Side-chain swaps in a nanobody against the toxin RelE

The surface covered by this nanobody was formed by two helices of the target, the loop between them and a neighbouring strand. One helix presented lysines, the other acidic and amide side chains, and between them lay a hydrophobic patch of leucines and valines. The target was the addiction module toxin RelE from the Parcubacteria group.

Target sequence: MYRVVLSRRYKTALKRFSRHKNFDQQLLENIVDTLARGESLLPKHHDHQLTGESQEYRECHVKNNILLMYQKHEDILLLLLVDLGTHDDLFR

Starting nanobody: QLQLVESGGGLVQAGGSMRLSCAASGTISALTMGWHRQAPGKQRELVAKIFLDDTTYDDSVKGRFTISRDNTKNTVYLQMNSLKVEDTAVYYCAAESWGSGGKTYWGQGTQVTVSS

Predicted starting complex, target first:
């Protein structure tokens, strides 16, 4: 099981989303748990490696145009949650 | 299906210290984790909760109890210092999701008994 570590960007974003009564937190936690188990996400989450300057990151779709940006470090079994938000939030 | 299992309870003398642990069966990083307690004949009451780095305590335990979490171990702790007889209760771990479809998960509880 990967050890889950949260970046400051991710914490700030999560705190912002926690004020939204329509945000599906259970779906987010299920996605994170699946990634931490080393398992593949369902196709609807469109999990993929980013390209270009962001090629060190992966992203997947949570819901309602909200994306999770993350890294997996397989050598040390670490899952770094990097950011959470819309495409504009992540790539402005 | 998130499961919570408390441990660390037992008998302790007044003025003593004890640390409770709550092991979760999955990731907890986005959840509000908390400790509640229920004394004999009383309703279950909130003791402490933590969301990210934000903590909240019941006034009766402020300065004596500390909630903390370790997301890498999916574990929440309650450090209890300067224990009093009135702290005697069954302590329950809780995990609370927020937003749409929010749900609360409960552990089975662990007994804490403070003797004079």

All structures and outcomes described here were computed, not measured in an experiment. Residues are numbered sequentially along each chain, without an antibody numbering scheme.

In the starting model, binder CDR1 residues T27 to A30 gathered around target E29 and hydrogen-bonded to it, largely through their backbone. In CDR2, F51 to D54 faced the helix bearing target K11, L14, K15 and S18. CDR3 laid W98 against target L14, F17, S18, F23 and Q25. Each mutant was built on the best design so far, called the working design, and compared with it.

Mutant 1. L52V in CDR2 was expected to enhance affinity, and it became the working design. Valine touched the same target residues as leucine had, K11, L14 and K15, while binder S100 lost contacts with target N22 and F23. The shorter, beta-branched side chain may have sat more comfortably against the helix, but the contacts alone did not explain the gain.

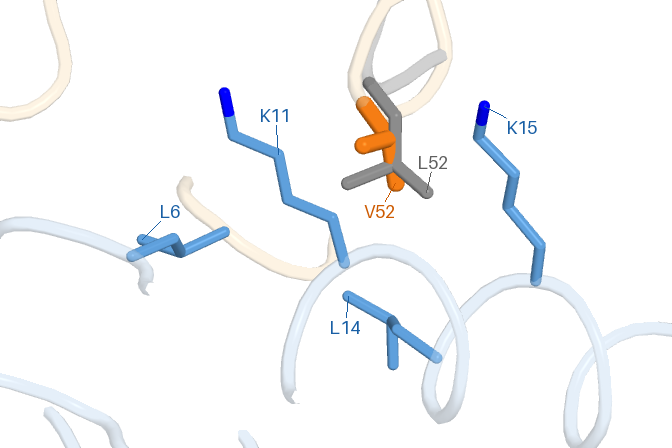
L52V, with the old side chain in gray, the new one in orange and target L6, K11, L14 and K15 in blue. Each close-up shows one of several predicted models, with close polar atoms joined by dashes; the discussion ignores those that don't recur across predictions.

Mutant 2. F51Y in CDR2 scored far below the working design. Phenylalanine had rested against target L14, K15 and S18, whereas the tyrosine version could not be placed reliably on the target. Tyrosine adds only a hydroxyl, so the tip of the ring probably lacked either the room or a hydrogen-bond partner for it.

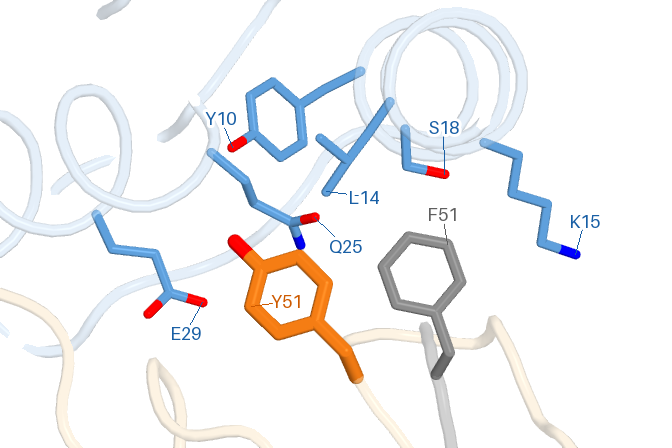
F51Y beside target L14, K15, S18 and Q25.

Mutant 3. With A30L in CDR1, predicted affinity fell sharply. Leucine kept alanine's packing against target L14, L28 and E29, but the backbone hydrogen bonds from this position to target Q25 and E29 disappeared. Binder T27 also lost contacts with target E29, V32 and D33. The larger side chain seemed to have pushed the loop out of hydrogen-bonding position.

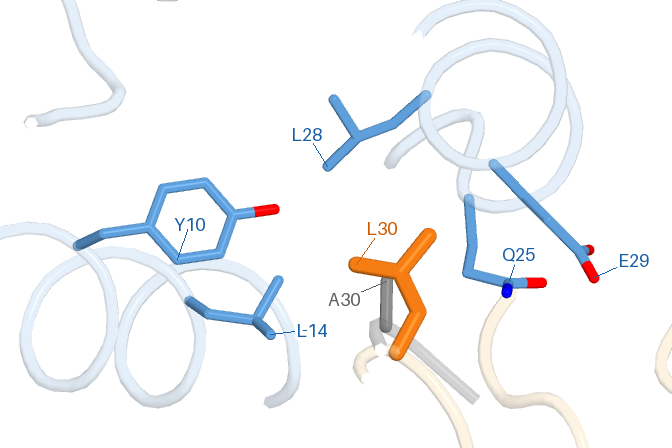
A30L among target L14, Q25, L28 and E29.

Mutant 4. S97K in CDR3 was expected to be a much weaker binder. Serine had sat against target Q26, and with lysine no dependable binding geometry emerged. A long, charged side chain may have been hard to accommodate where a small polar one had fitted.

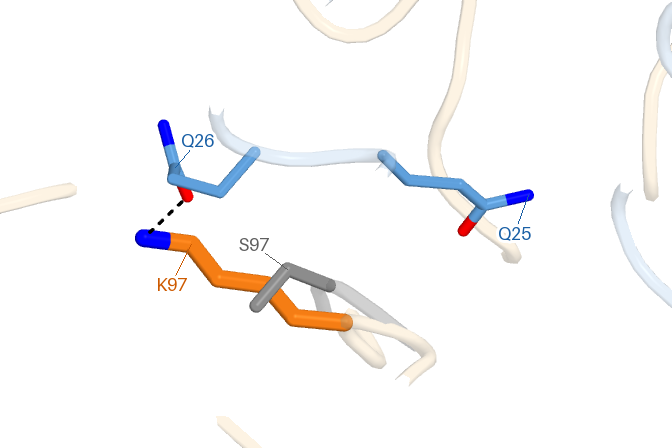
S97K next to target Q25 and Q26.

Mutant 5. S29R in CDR1 was expected to reduce affinity greatly. Serine had touched target L6 while its backbone bonded to target E29, and the arginine mutant had no well-defined position on the target. Although a nearby glutamate might seem to invite a positive charge, this side chain faced a leucine, where arginine's bulk and charge were probably both unwelcome.

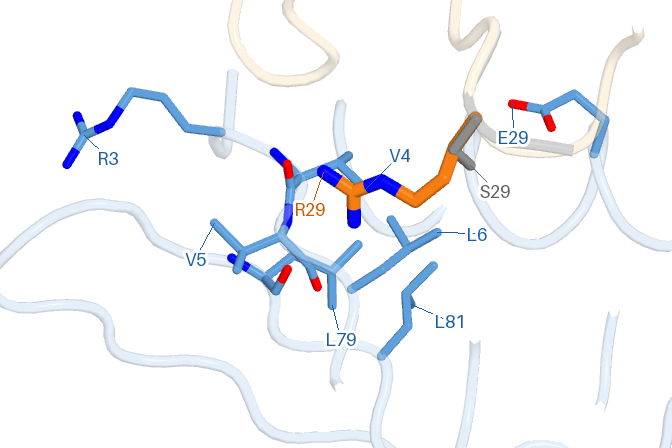
S29R laid onto the earlier design's pose, with target V4, L6, E29 and L81.

Mutant 6. V52E in CDR2 sent predicted affinity far down. Valine had nestled among target K11, L14 and K15, but with glutamate the model of the complex became uncertain. Lysines offer long hydrocarbon stems as well as charged tips. Together with the leucine, these stems probably formed a nonpolar seat that suited a carboxylate poorly.

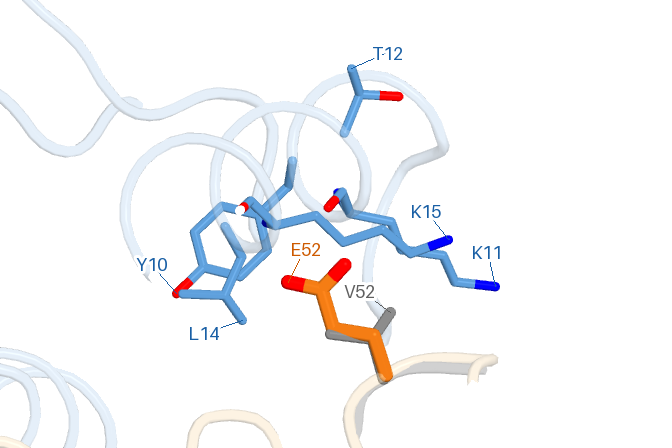
V52E superimposed on the earlier design's pose, near target K11, L14 and K15.

Mutant 7. I28R in CDR1 scored far below the working design. Isoleucine had engaged the target only through a backbone hydrogen bond to E29, yet the arginine mutant yielded no trustworthy complex. That contact did not account for so large an effect. One possibility is that the isoleucine side chain helped hold CDR1 in shape.

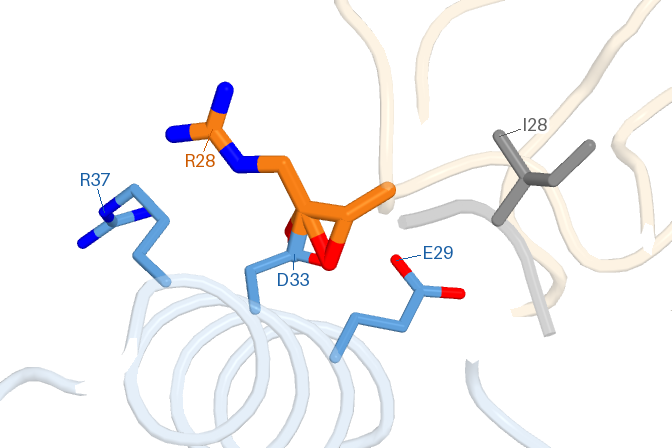
I28R with target E29, D33 and R37.

Mutant 8. D53G in CDR2 was expected to be a far weaker binder. In the working design the aspartate had only grazed target K15, and glycine made no lasting contact. So little direct contact was lost that the cause remained unclear. Glycine may have loosened the loop, or the negative charge may have attracted the target's lysines from a distance.

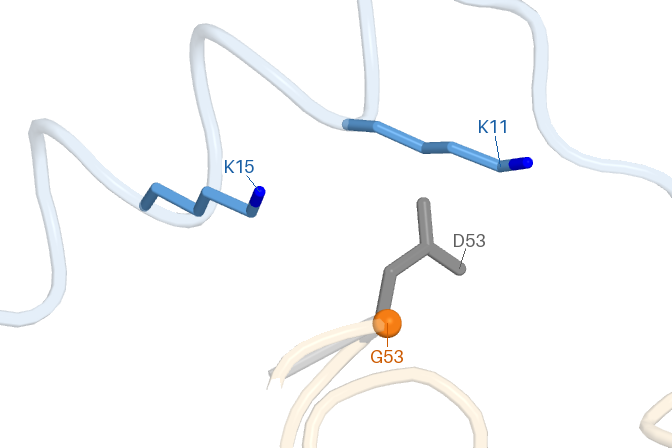
D53G near target K11 and K15.

Mutant 9. Predicted affinity fell steeply with V52W in CDR2. Valine's packing against target K11, L14 and K15 gave way to a complex that could not be modelled with confidence. Tryptophan is largely hydrophobic, but its double ring was probably too big for a site where valine had already outscored leucine.

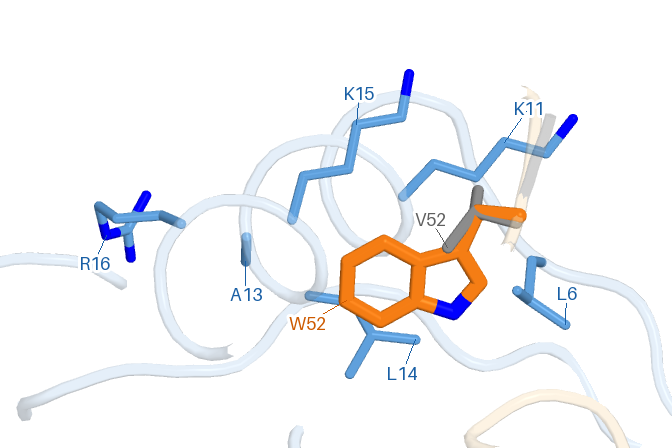
V52W placed on the earlier design's pose, with target L6, K11, L14 and K15.

Mutant 10. L31M in CDR1 scored above the working design and was carried forward, giving L31M+L52V. Methionine lay against target E29, as leucine had. Elsewhere, binder S100 regained its packing with target N22 and its backbone bond to target F23, while binder I28 lost its backbone bond to target E29. The flexible, unbranched side chain may have let the loops settle better, though the contacts offered no clear cause.

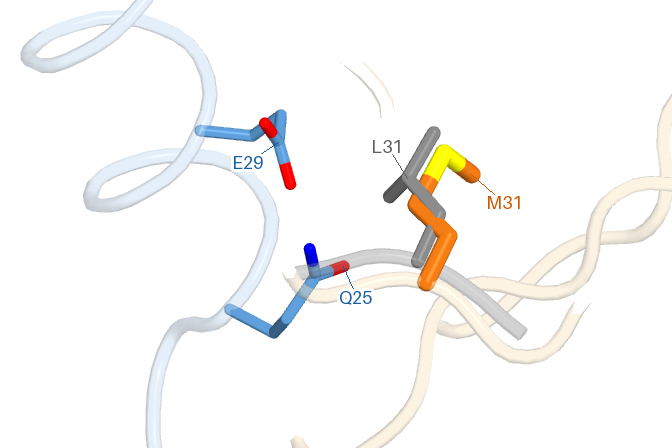
L31M beside target Q25 and E29.

Mutant 11. A30V in CDR1 was expected to reduce affinity substantially. Alanine had touched target L14 and Q25, and valine reached target L28 and E29 as well. However, hydrogen bonds to target E29 vanished from this position and from binder T27 and S29. As with leucine here, extra bulk apparently disturbed a polar network that was worth more than any added packing.

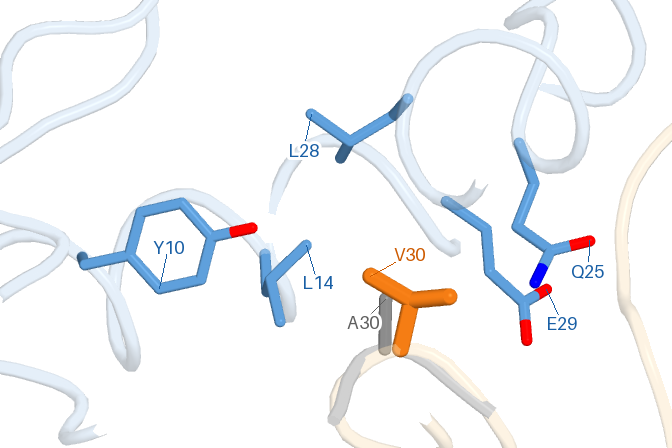
A30V surrounded by target Y10, L14, Q25, L28 and E29.

Mutant 12. S29M in CDR1 scored far below the working design. Methionine extended serine's contact with target L6 to V4 and V32, but gave up both side-chain and backbone hydrogen bonding to target E29. Binder T27 traded packing against target V32 for a bond to target D33, while binder F51 lost touch with target L14 and binder S97 lost its bond to target Q26. Taken with the arginine result, this suggested that long side chains here unsettled the interface, whether charged or not.

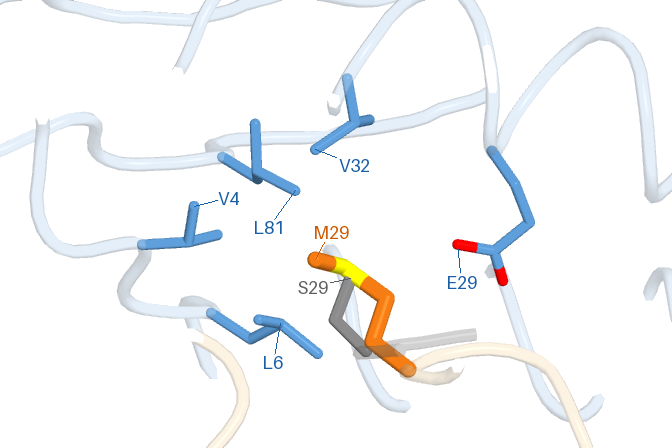
S29M among target V4, L6, E29 and V32.

Mutant 13. With D54W in CDR2, the nanobody was expected to be a much weaker binder. Aspartate had formed a salt bridge with target K15, and the tryptophan version found no convincing placement. The swap removed a charge and added a large aromatic group at once, so this mutant alone could not show which mattered more.

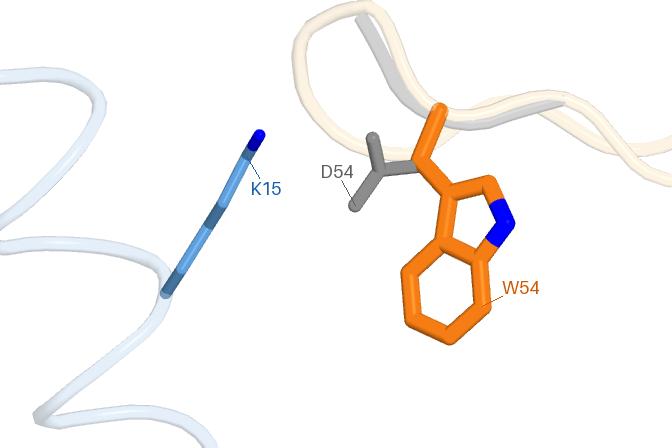
D54W overlaid on the earlier design's pose, next to target K15.

Mutant 14. G101S in CDR3 left predicted affinity about the same and was not kept. Glycine's backbone bond to target Q26 was replaced by a serine hydrogen bond to target D24. Meanwhile, target Q26 exchanged binder S97 for binder Y105 as a hydrogen-bond partner. These polar gains and losses appeared to cancel.

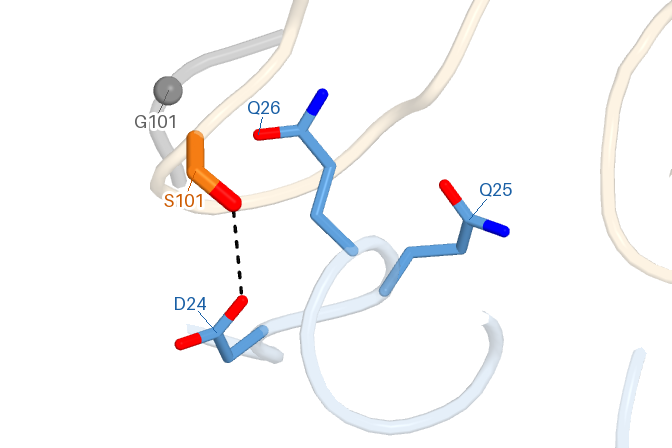
G101S with target D24, Q25 and Q26.

Mutant 15. V52F in CDR2 was expected to reduce affinity severely. Valine had fitted against target K11, L14 and K15, whereas phenylalanine left the binding arrangement unresolved. Because phenylalanine is wholly nonpolar, the result strengthened the inference from tryptophan that this site limited size and shape.

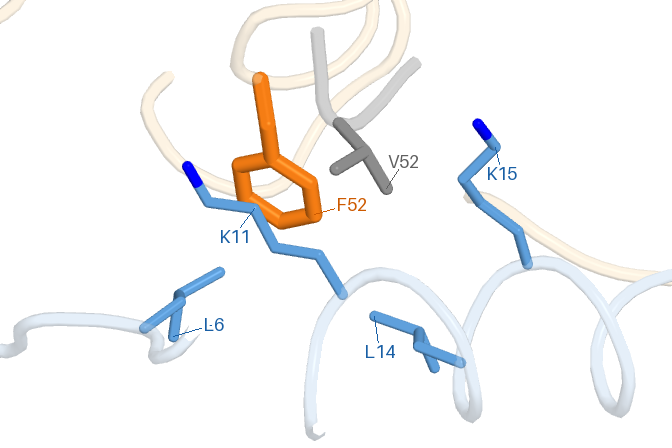
V52F near target L6, K11, L14 and K15.

Mutant 16. D54S in CDR2 scored about level with the working design, which kept its aspartate. The salt bridge to target K15 dwindled to a glancing contact at no evident cost. Exposed salt bridges often contribute little because water competes for both partners. In this light, the drop with D54W more likely came from tryptophan's bulk or hydrophobicity than from the missing charge.

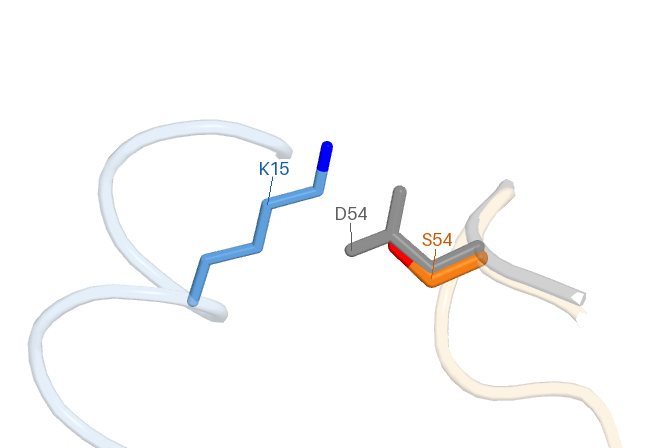
D54S beside target K15.

Mutant 17. With W98K in CDR3, predicted affinity rose, and the swap joined the working design. Tryptophan had leaned on target F17, S18, F23 and Q25. Lysine instead hydrogen-bonded to the backbone of target S18, while its own backbone bonded to target Q25 and Q26. Binder T27 gained a bond to target D33, binder S29 lost its side-chain bond to target E29, and binder A30 shifted its packing from target L14 and Q25 to L28 and E29. The slimmer side chain may have let the CDR3 main chain approach closely enough to replace aromatic packing with hydrogen bonds.

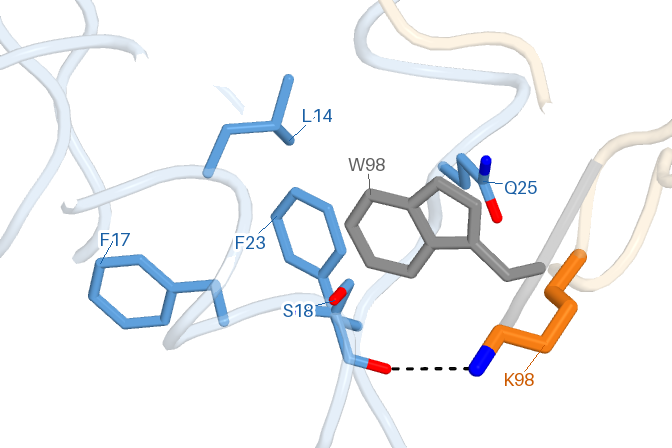
W98K among target F17, S18, F23 and Q25.

Mutant 18. A30F in CDR1 was expected to be a far weaker binder. Alanine had tucked against target L28 and E29, with backbone bonds to target Q25 and E29, and no reliable complex was obtained with phenylalanine. Leucine, valine and phenylalanine had now all fared badly here, which pointed to a space with room for little more than a methyl group.

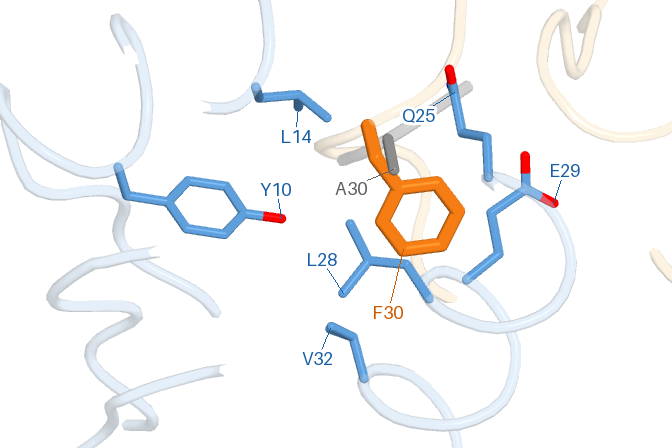
A30F with target L14, Q25, L28, E29 and V32.

Mutant 19. G102A in CDR3 made little difference to predicted affinity and was not adopted. Glycine and alanine alike only brushed target Q26. The added methyl group presumably lay too far toward the edge of the interface to help or hinder.

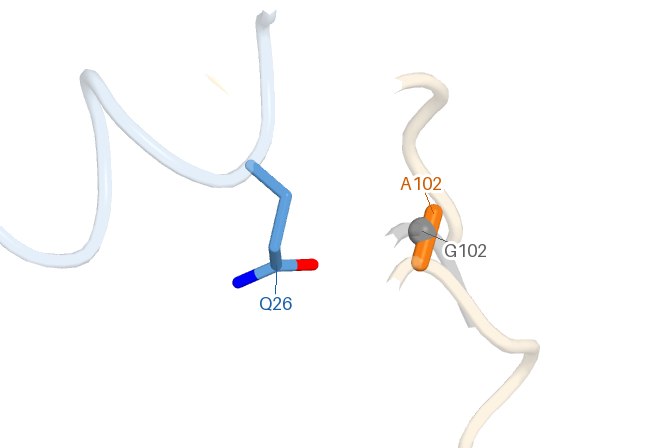
G102A next to target Q26.

The best design overall was L31M+L52V+W98K. It scored far above the starting nanobody, and its interface was predicted with confidence.

Final nanobody: QLQLVESGGGLVQAGGSMRLSCAASGTISAMTMGWHRQAPGKQRELVAKIFVDDTTYDDSVKGRFTISRDNTKNTVYLQMNSLKVEDTAVYYCAAESKGSGGKTYWGQGTQVTVSS

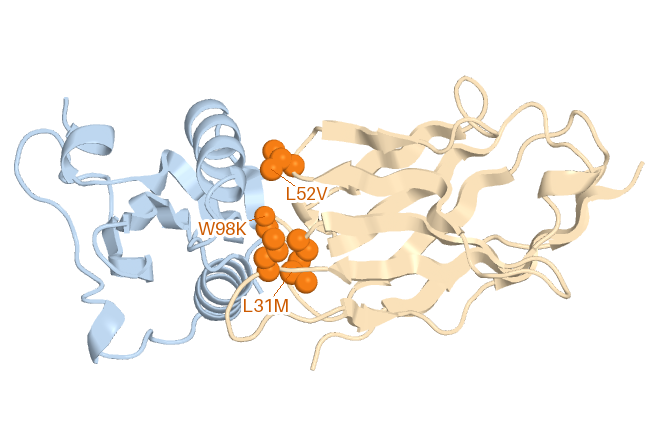
The whole final complex, with the target in pale blue, the binder in pale orange and the side chains changed by L31M+L52V+W98K as orange spheres.

On this face of RelE, the predictions favored a CDR1 lying close enough to hydrogen-bond to target E29. In the final model, the backbones of binder S29, A30 and M31 did so, and binder T27 bonded to both target E29 and D33. Small side chains were preferred at binder positions 29 and 30, where every larger replacement scored far lower, even when it touched more of the target. Isoleucine was favored over arginine at position 28, and methionine over leucine at 31.

Against the helix bearing target K11, L14 and K15, the predictions favored closely fitted nonpolar side chains: phenylalanine at binder position 51 and a compact valine at 52. The aspartates at 53 and 54 both formed salt bridges with target K15 in the final model, but position 54 had tolerated serine, whereas 53 had not tolerated glycine. In CDR3, the preferred pair was serine at 97 and lysine at 98, with the main chain bonded to target Q25 and Q26. Binder positions 101 and 102 accepted small swaps without benefit.

The changes to avoid, by these predictions, were added bulk at binder positions 29 and 30, a ring hydroxyl at 51, an aromatic or acidic side chain at 52, glycine at 53, tryptophan at 54, and long basic side chains at 28 or 97. Overall, the models favored side chains that fitted snugly and left the binder's backbone within hydrogen-bonding reach of the target.